User: What stands out at this site on the target, a MaoC-like domain-containing protein from unclassified Candidatus Melainabacteria?

Target sequence: MAYKINQEITPFQIEVDKYRPCYYAGASGDFNPIHIDNDFAKAVGLGGVILHGLCTMAYVYRAVMNNKDPEKLKKIKARFKGMVRPNDKLTVSGKVTAIENNLATIDLLATNQKNEHIITNACAAIEI

Starting nanobody: EVQLVESGGGLVQAGGSLRLSCVASGISLHLYSVAWYRQPPGNERDWVATINFDTQYYADSVKGRFTVSRDNAKNTLYLQMNSLEPEDTATYYCWDAYNRIWGQGTLVTVSS

In silico complex, binder last:
Amino acid sequence: MAYKINQEITPFQIEVDKYRPCYYAGASGDFNPIHIDNDFAKAVGLGGVILHGLCTMAYVYRAVMNNKDPEKLKKIKARFKGMVRPNDKLTVSGKVTAIENNLATIDLLATNQKNEHIITNACAAIEI
Amino acid sequence: EVQLVESGGGLVQAGGSLRLSCVASGISLHLYSVAWYRQPPGNERDWVATINFDTQYYADSVKGRFTVSRDNAKNTLYLQMNSLEPEDTATYYCWDAYNRIWGQGTLVTVSS
């Protein structure tokens, strides 16, 4: 499918399962207690357990790729801004902002159910 | 170029209803998540409701009383507020996270 400037990607929506941080800890081997232990996460000022940033990045990657050829993804970047918590409803969306040299640049947005940013400075470049 | 303009605020007695509107230009509301926030006098802005495609989310304090919706043809977001209480007194704002734009706000005053 051809990309056009101002074309919007199909939004990617996912609910963070209550136990997703625990499941991801098991899968990734990252057992930092901020992802597992509510009492510990509260004690260090996080208000409760949070999802791993790499899991959030995986959702952003899935939104951009949407079953496309992974070799066409030339760049993906984002900075984590907001914490992602159990039961959050996340939306990843984006808009094509440039097409140059057979590359489409997509400006990306990820927000929670309160429409708060969870990433910032986010974009991807896809070979067309 | 992106603008959000709220309207429909006013003075209403407790138990009454109001419908707020947020008219957008420069962005298509049906393709992006847009939210209502409110700022009670002397307080920070609080989240009220979000519409994200066909999905609506509500703060617990307004669930069952407020309904968020949109009219794609008019590029307008609505907030239907029923069973209003004095605690709902606030300036109500639209928030577009994509462009990082707030509207100017519309004041709702609920008297007892």

Model: A loop asparagine, which several nanobody residues surround. It is Asn115, numbering each chain sequentially rather than by an antibody scheme. All structures and binding outcomes here come from computation, not measurement. Each variant is compared with the reference, the best design so far.

User: What does A97I do in the nanobody's CDR3?

Model: It is predicted to weaken binding. Ala97 rests against target Leu109 and hydrogen-bonds through its backbone to His117. With isoleucine, no reliable pose emerges, suggesting little room for bulk. The starting design remains the reference.

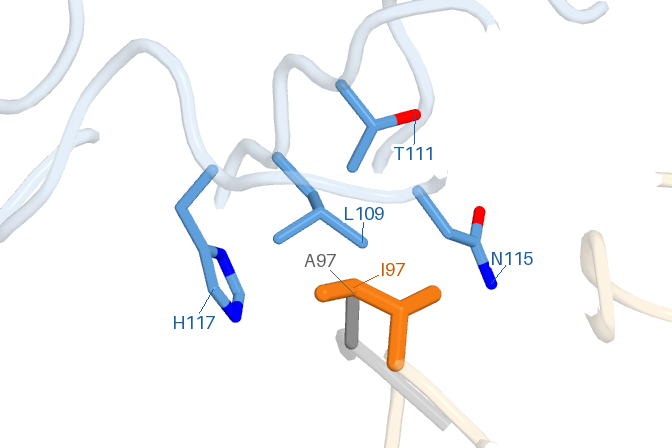
A97I near Leu109 and His117, with the old side chain gray, the new one orange and target residues blue. Only one of the repeated predictions is pictured each time, with dashes for its possible hydrogen bonds; the text goes by what most predictions agree on, which may be fewer bonds.

User: And S33T in CDR1?

Model: Predicted binding is weaker. Ser33 bonds to target Asn115 through both backbone and side chain. Threonine keeps the hydroxyl, but its placement is uncertain; branching beside the backbone may fit poorly.

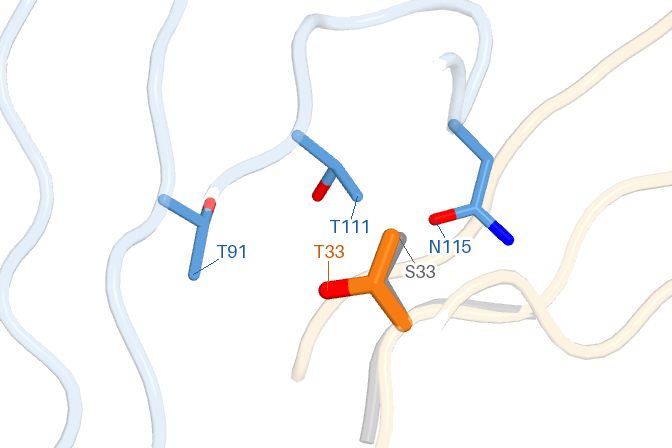
S33T with target Thr91, Thr111 and Asn115.

User: What about L31R, Y32F and S33G together?

Model: The modelled interface improves, making this the reference. Where Leu31 merely touched target Glu8, the positive Arg31 forms a salt bridge. Phe32 gives up tyrosine's hydrogen bond to Glu8 and lies against target Thr91 and Ser93. Gly33 only grazes Asn115, while the nanobody's Val34 gains a backbone bond to it. The charge pairing plausibly helps, but no mutation is isolated.

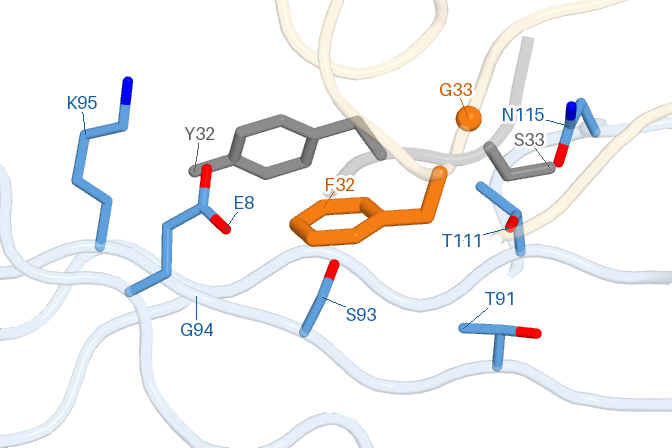
Y32F and S33G with target Glu8, Thr91, Ser93 and Asn115.

User: How do F32L, G33N and Y98F fare?

Model: They are predicted to be tolerated, with little change, so the reference stays. Leu32 loses phenylalanine's contacts, and Phe98 keeps target Leu109 but leaves Lys95. Asn33 takes over Val34's backbone bond to Asn115, and the nanobody's Asn52 and Thr55 gain bonds to target Gln13. These changes may cancel out.

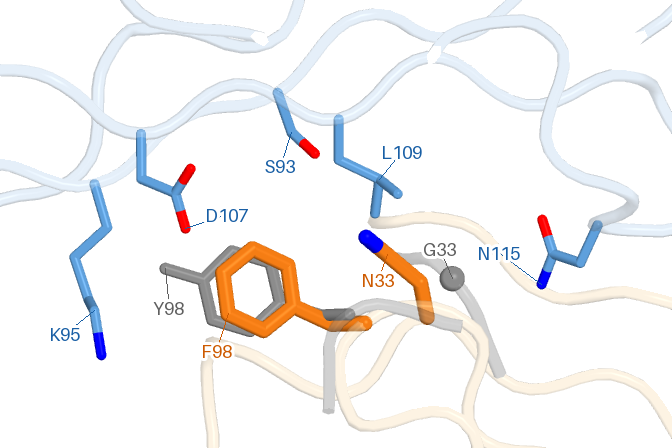
Y98F and G33N with target Lys95, Leu109 and Asn115.

User: And F32L with T50V in CDR2?

Model: A large predicted loss follows, without a dependable pose. Valine resembles Thr50 in shape but cannot make its hydrogen bond to the backbone of target Gln113. Since F32L appears in a tolerated variant, T50V is the likelier cause, though this is an inference.

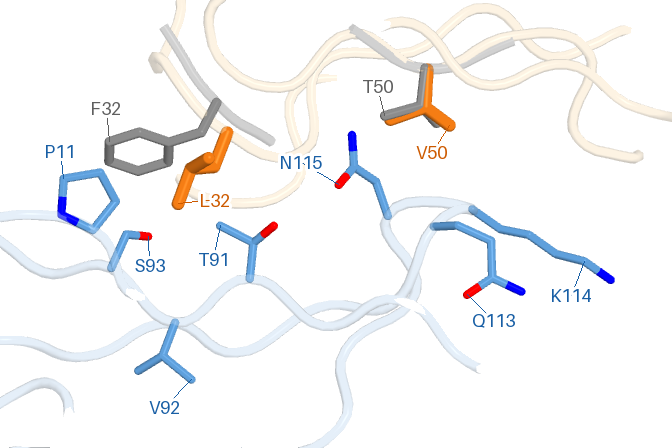
T50V and F32L with target Thr91, Ser93 and Gln113.

User: What happens with L29H in CDR1?

Model: Predicted binding is much weaker. Leu29 has no lasting target contact, so contacts cannot explain why the pose becomes uncertain. Perhaps the hydrophobic leucine supports the loop's shape.

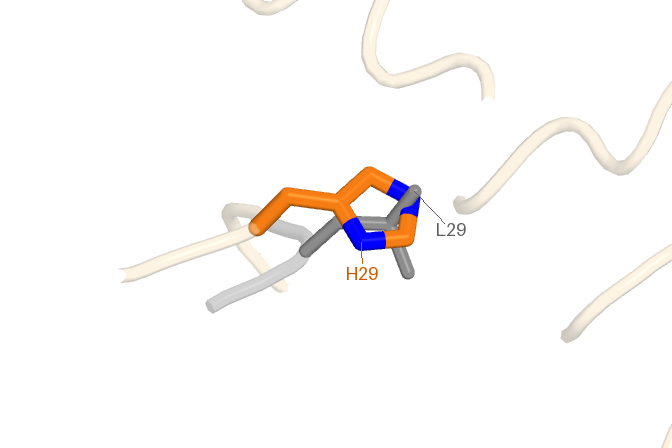
L29H, with no target residue close enough to draw.

User: What of S28T, V34G and N52A?

Model: The modelled interface deteriorates sharply, leaving no trustworthy pose. Ser28 has no steady contact to lose. Glycine could loosen the backbone where Val34 bonds to target Asn115, and alanine cannot keep Asn52's bond to target Thr91. Their shares cannot be separated.

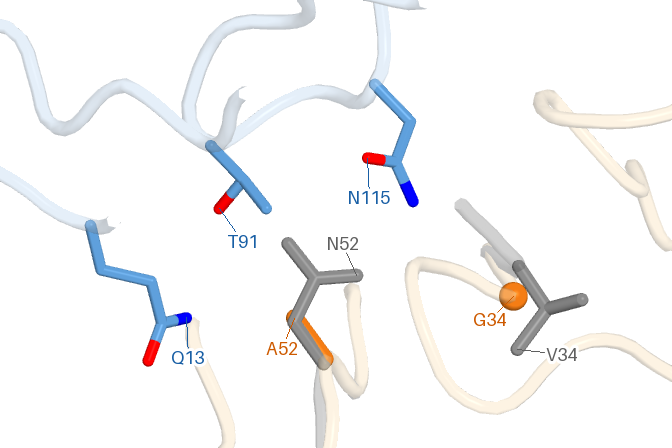
N52A and V34G with target Gln13, Thr91 and Asn115.

User: And Y57V in CDR2?

Model: It is predicted to be very damaging. Tyr57 lies against target Lys89 and Gln113, whose long side chains suit a broad ring. Valine probably cannot reach across them, and the nanobody finds no convincing placement.

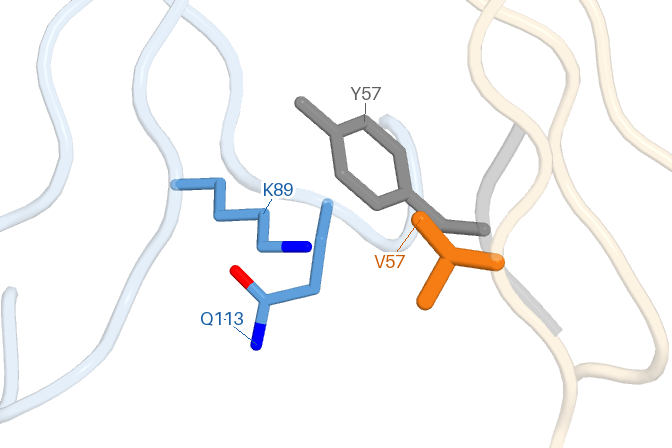
Y57V with target Lys89 and Gln113.

User: How about F32I, F53Y and W95T?

Model: Together they are predicted to weaken binding greatly. In the reference, Phe32 covers target Thr91 and Ser93, Phe53 meets Pro11, and Trp95 touches His117 while bonding to Asn115's backbone. The variant has no reliable pose. Losing tryptophan's large ring and its hydrogen-bond donor is one possible cause.

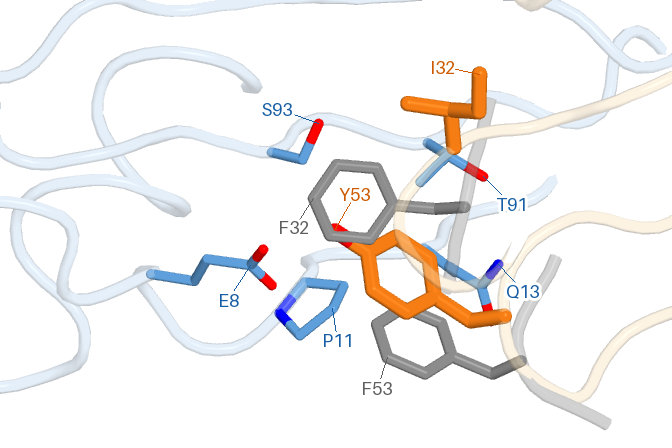
F53Y and F32I with target Pro11, Thr91 and Ser93.

User: What do G33D and F53P do?

Model: They bring a large predicted loss and an unresolved pose. Aspartate adds charge where Gly33 brushes target Asn115. Proline removes the ring lying on target Pro11 and constrains CDR2's backbone. Either could be responsible.

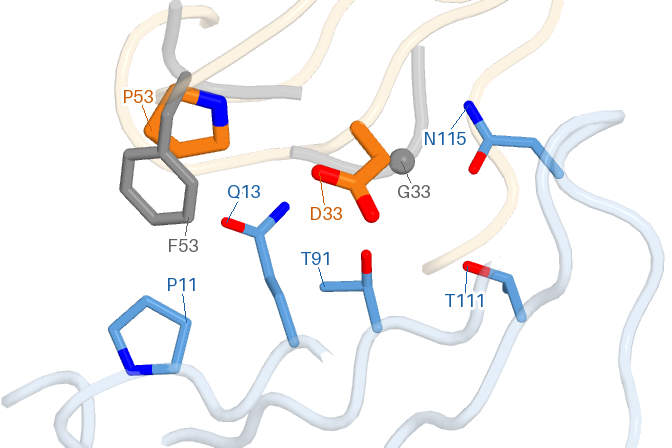
F53P and G33D with target Pro11, Gln13 and Asn115.

User: And V34L with N52A?

Model: Predicted binding is weaker. The nanobody adopts a different pose: Leu34 lacks valine's backbone bond to target Asn115, and Ala52 touches target Ile34 instead of bonding to Thr91. Both variants containing N52A fare poorly, hinting that the amide matters, but both also mutate the nanobody's Val34.

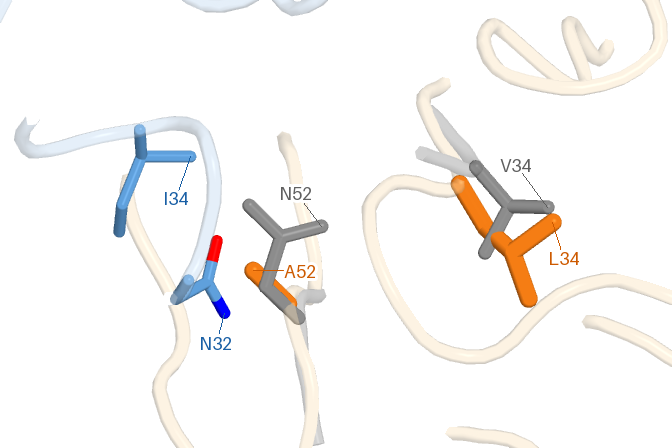
N52A and V34L with target Asn32 and Ile34.

User: What about T55I, Y98I and R100Y?

Model: The modelled interface deteriorates badly. In the reference, Thr55 skims target Gln13, Tyr98 spans Lys95 and Leu109, and Arg100 touches His117 near Lys81. No credible pose remains to show which mutation matters, although both isoleucines remove hydroxyls and one also removes a ring.

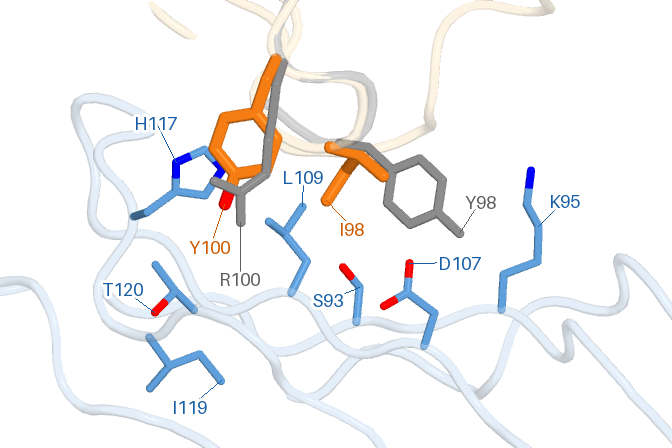
R100Y and Y98I with target Lys95, Leu109 and His117.

User: How do G33R and F53L compare?

Model: The pair is predicted to be damaging. Unlike glycine, Arg33 bonds to target Ser93 and Asn115 and reaches Leu109 and Thr111. Leu53 keeps Pro11 and adds Gln13, but the nanobody's Trp95 loses contact with target His117. The added contacts evidently do not ensure a better fit.

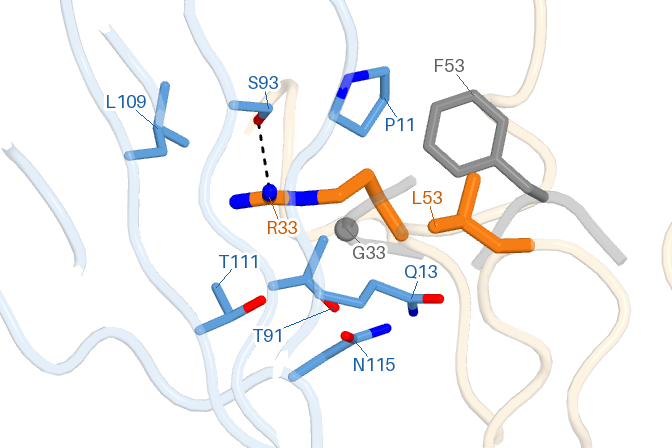
G33R and F53L with target Pro11, Ser93, Leu109 and Asn115.

User: And R100Y alone?

Model: Predicted binding is much stronger, and this becomes the reference. Tyrosine preserves the contact with target His117 while removing a positive charge near target Lys81, probably relieving repulsion. The nanobody's Tyr98 gains a bond to target Asp107, Asn52 settles against Thr91, and Gly33 takes over the backbone bond to Asn115. The earlier triple's loss thus seems to involve T55I, Y98I or both.

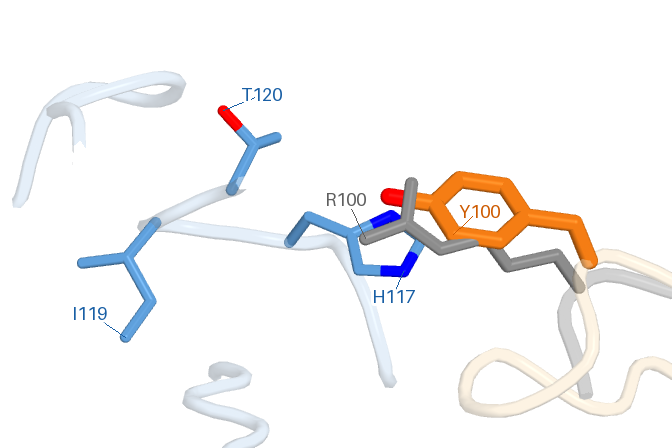
R100Y with target His117, Ile119 and Thr120.

User: What does A97R do?

Model: It is predicted to weaken binding severely. Ala97 sits against target Leu109 and His117, bonding to the latter through its backbone. Arginine, like isoleucine, yields no dependable pose, so size is the likely shared problem.

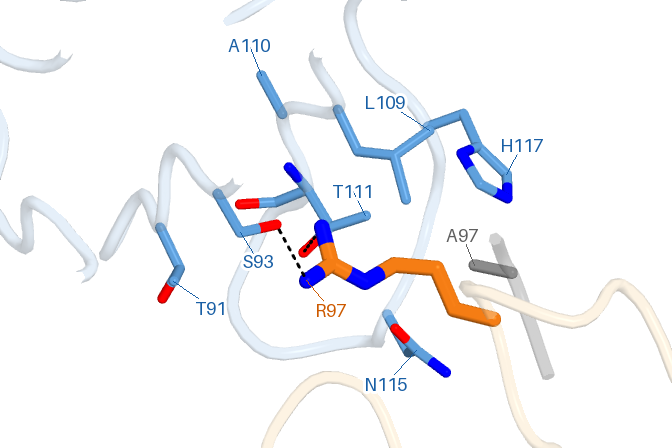
A97R with target Leu109, Thr111 and His117.

User: And V34R with Y100I?

Model: This is a predicted gain, and the new reference. Arg34 only grazes target Asn115, as valine does, and Ile100 retains the His117 contact, so a ring appears unnecessary there. The nanobody's Asn52 gains a bond to target Thr111. The contacts do not reveal which mutation helps.

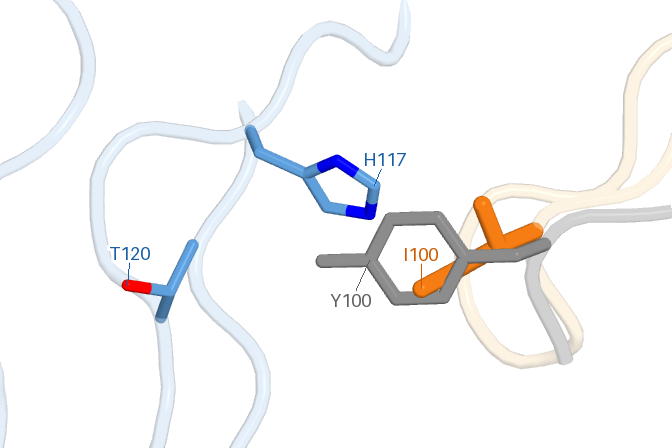
Y100I with target His117 and Thr120.

User: Which design is best overall?

Model: That one, carrying L31R, Y32F, S33G, V34R and R100I relative to the start. Its predicted binding is far stronger, and its interface is modelled with confidence.

Final nanobody: EVQLVESGGGLVQAGGSLRLSCVASGISLHRFGRAWYRQPPGNERDWVATINFDTQYYADSVKGRFTVSRDNAKNTLYLQMNSLEPEDTATYYCWDAYNIIWGQGTLVTVSS

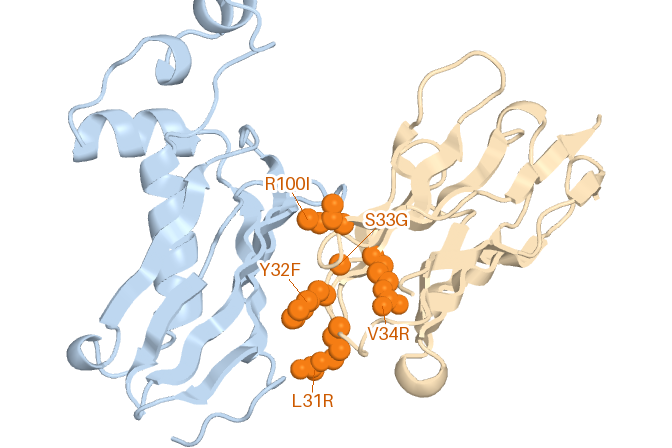
The final complex, with the target pale blue, the nanobody pale orange and side chains differing from the start as orange spheres.

User: What does this target want from a binder?

Model: The predictions favor hydrogen bonds to the target loop from Gln113 to His117, supplied by the nanobody's Tyr37, Thr50 and Trp95 and the backbones of Gly33 and Ala97. Aromatic side chains cover that loop and its surroundings: Trp47 on target Gln113 and Lys114, Tyr57 on Lys89 and Gln113, Phe53 on Pro11, and Tyr98 on Lys95 and Leu109.

They also favor a small residue at nanobody position 97 and an uncharged, hydrophobic one at 100. Arg31 opposite target Glu8, Phe32 over Ser93 and polar Asn52 beside Thr91 and Thr111 belong to the best design, though none is tested alone.

The predictions argue against bulk at nanobody position 97, positive charge near target Lys81, threonine at 33, shrinking Tyr57 to valine, and replacing Leu29 with histidine, even though that leucine makes no steady contact.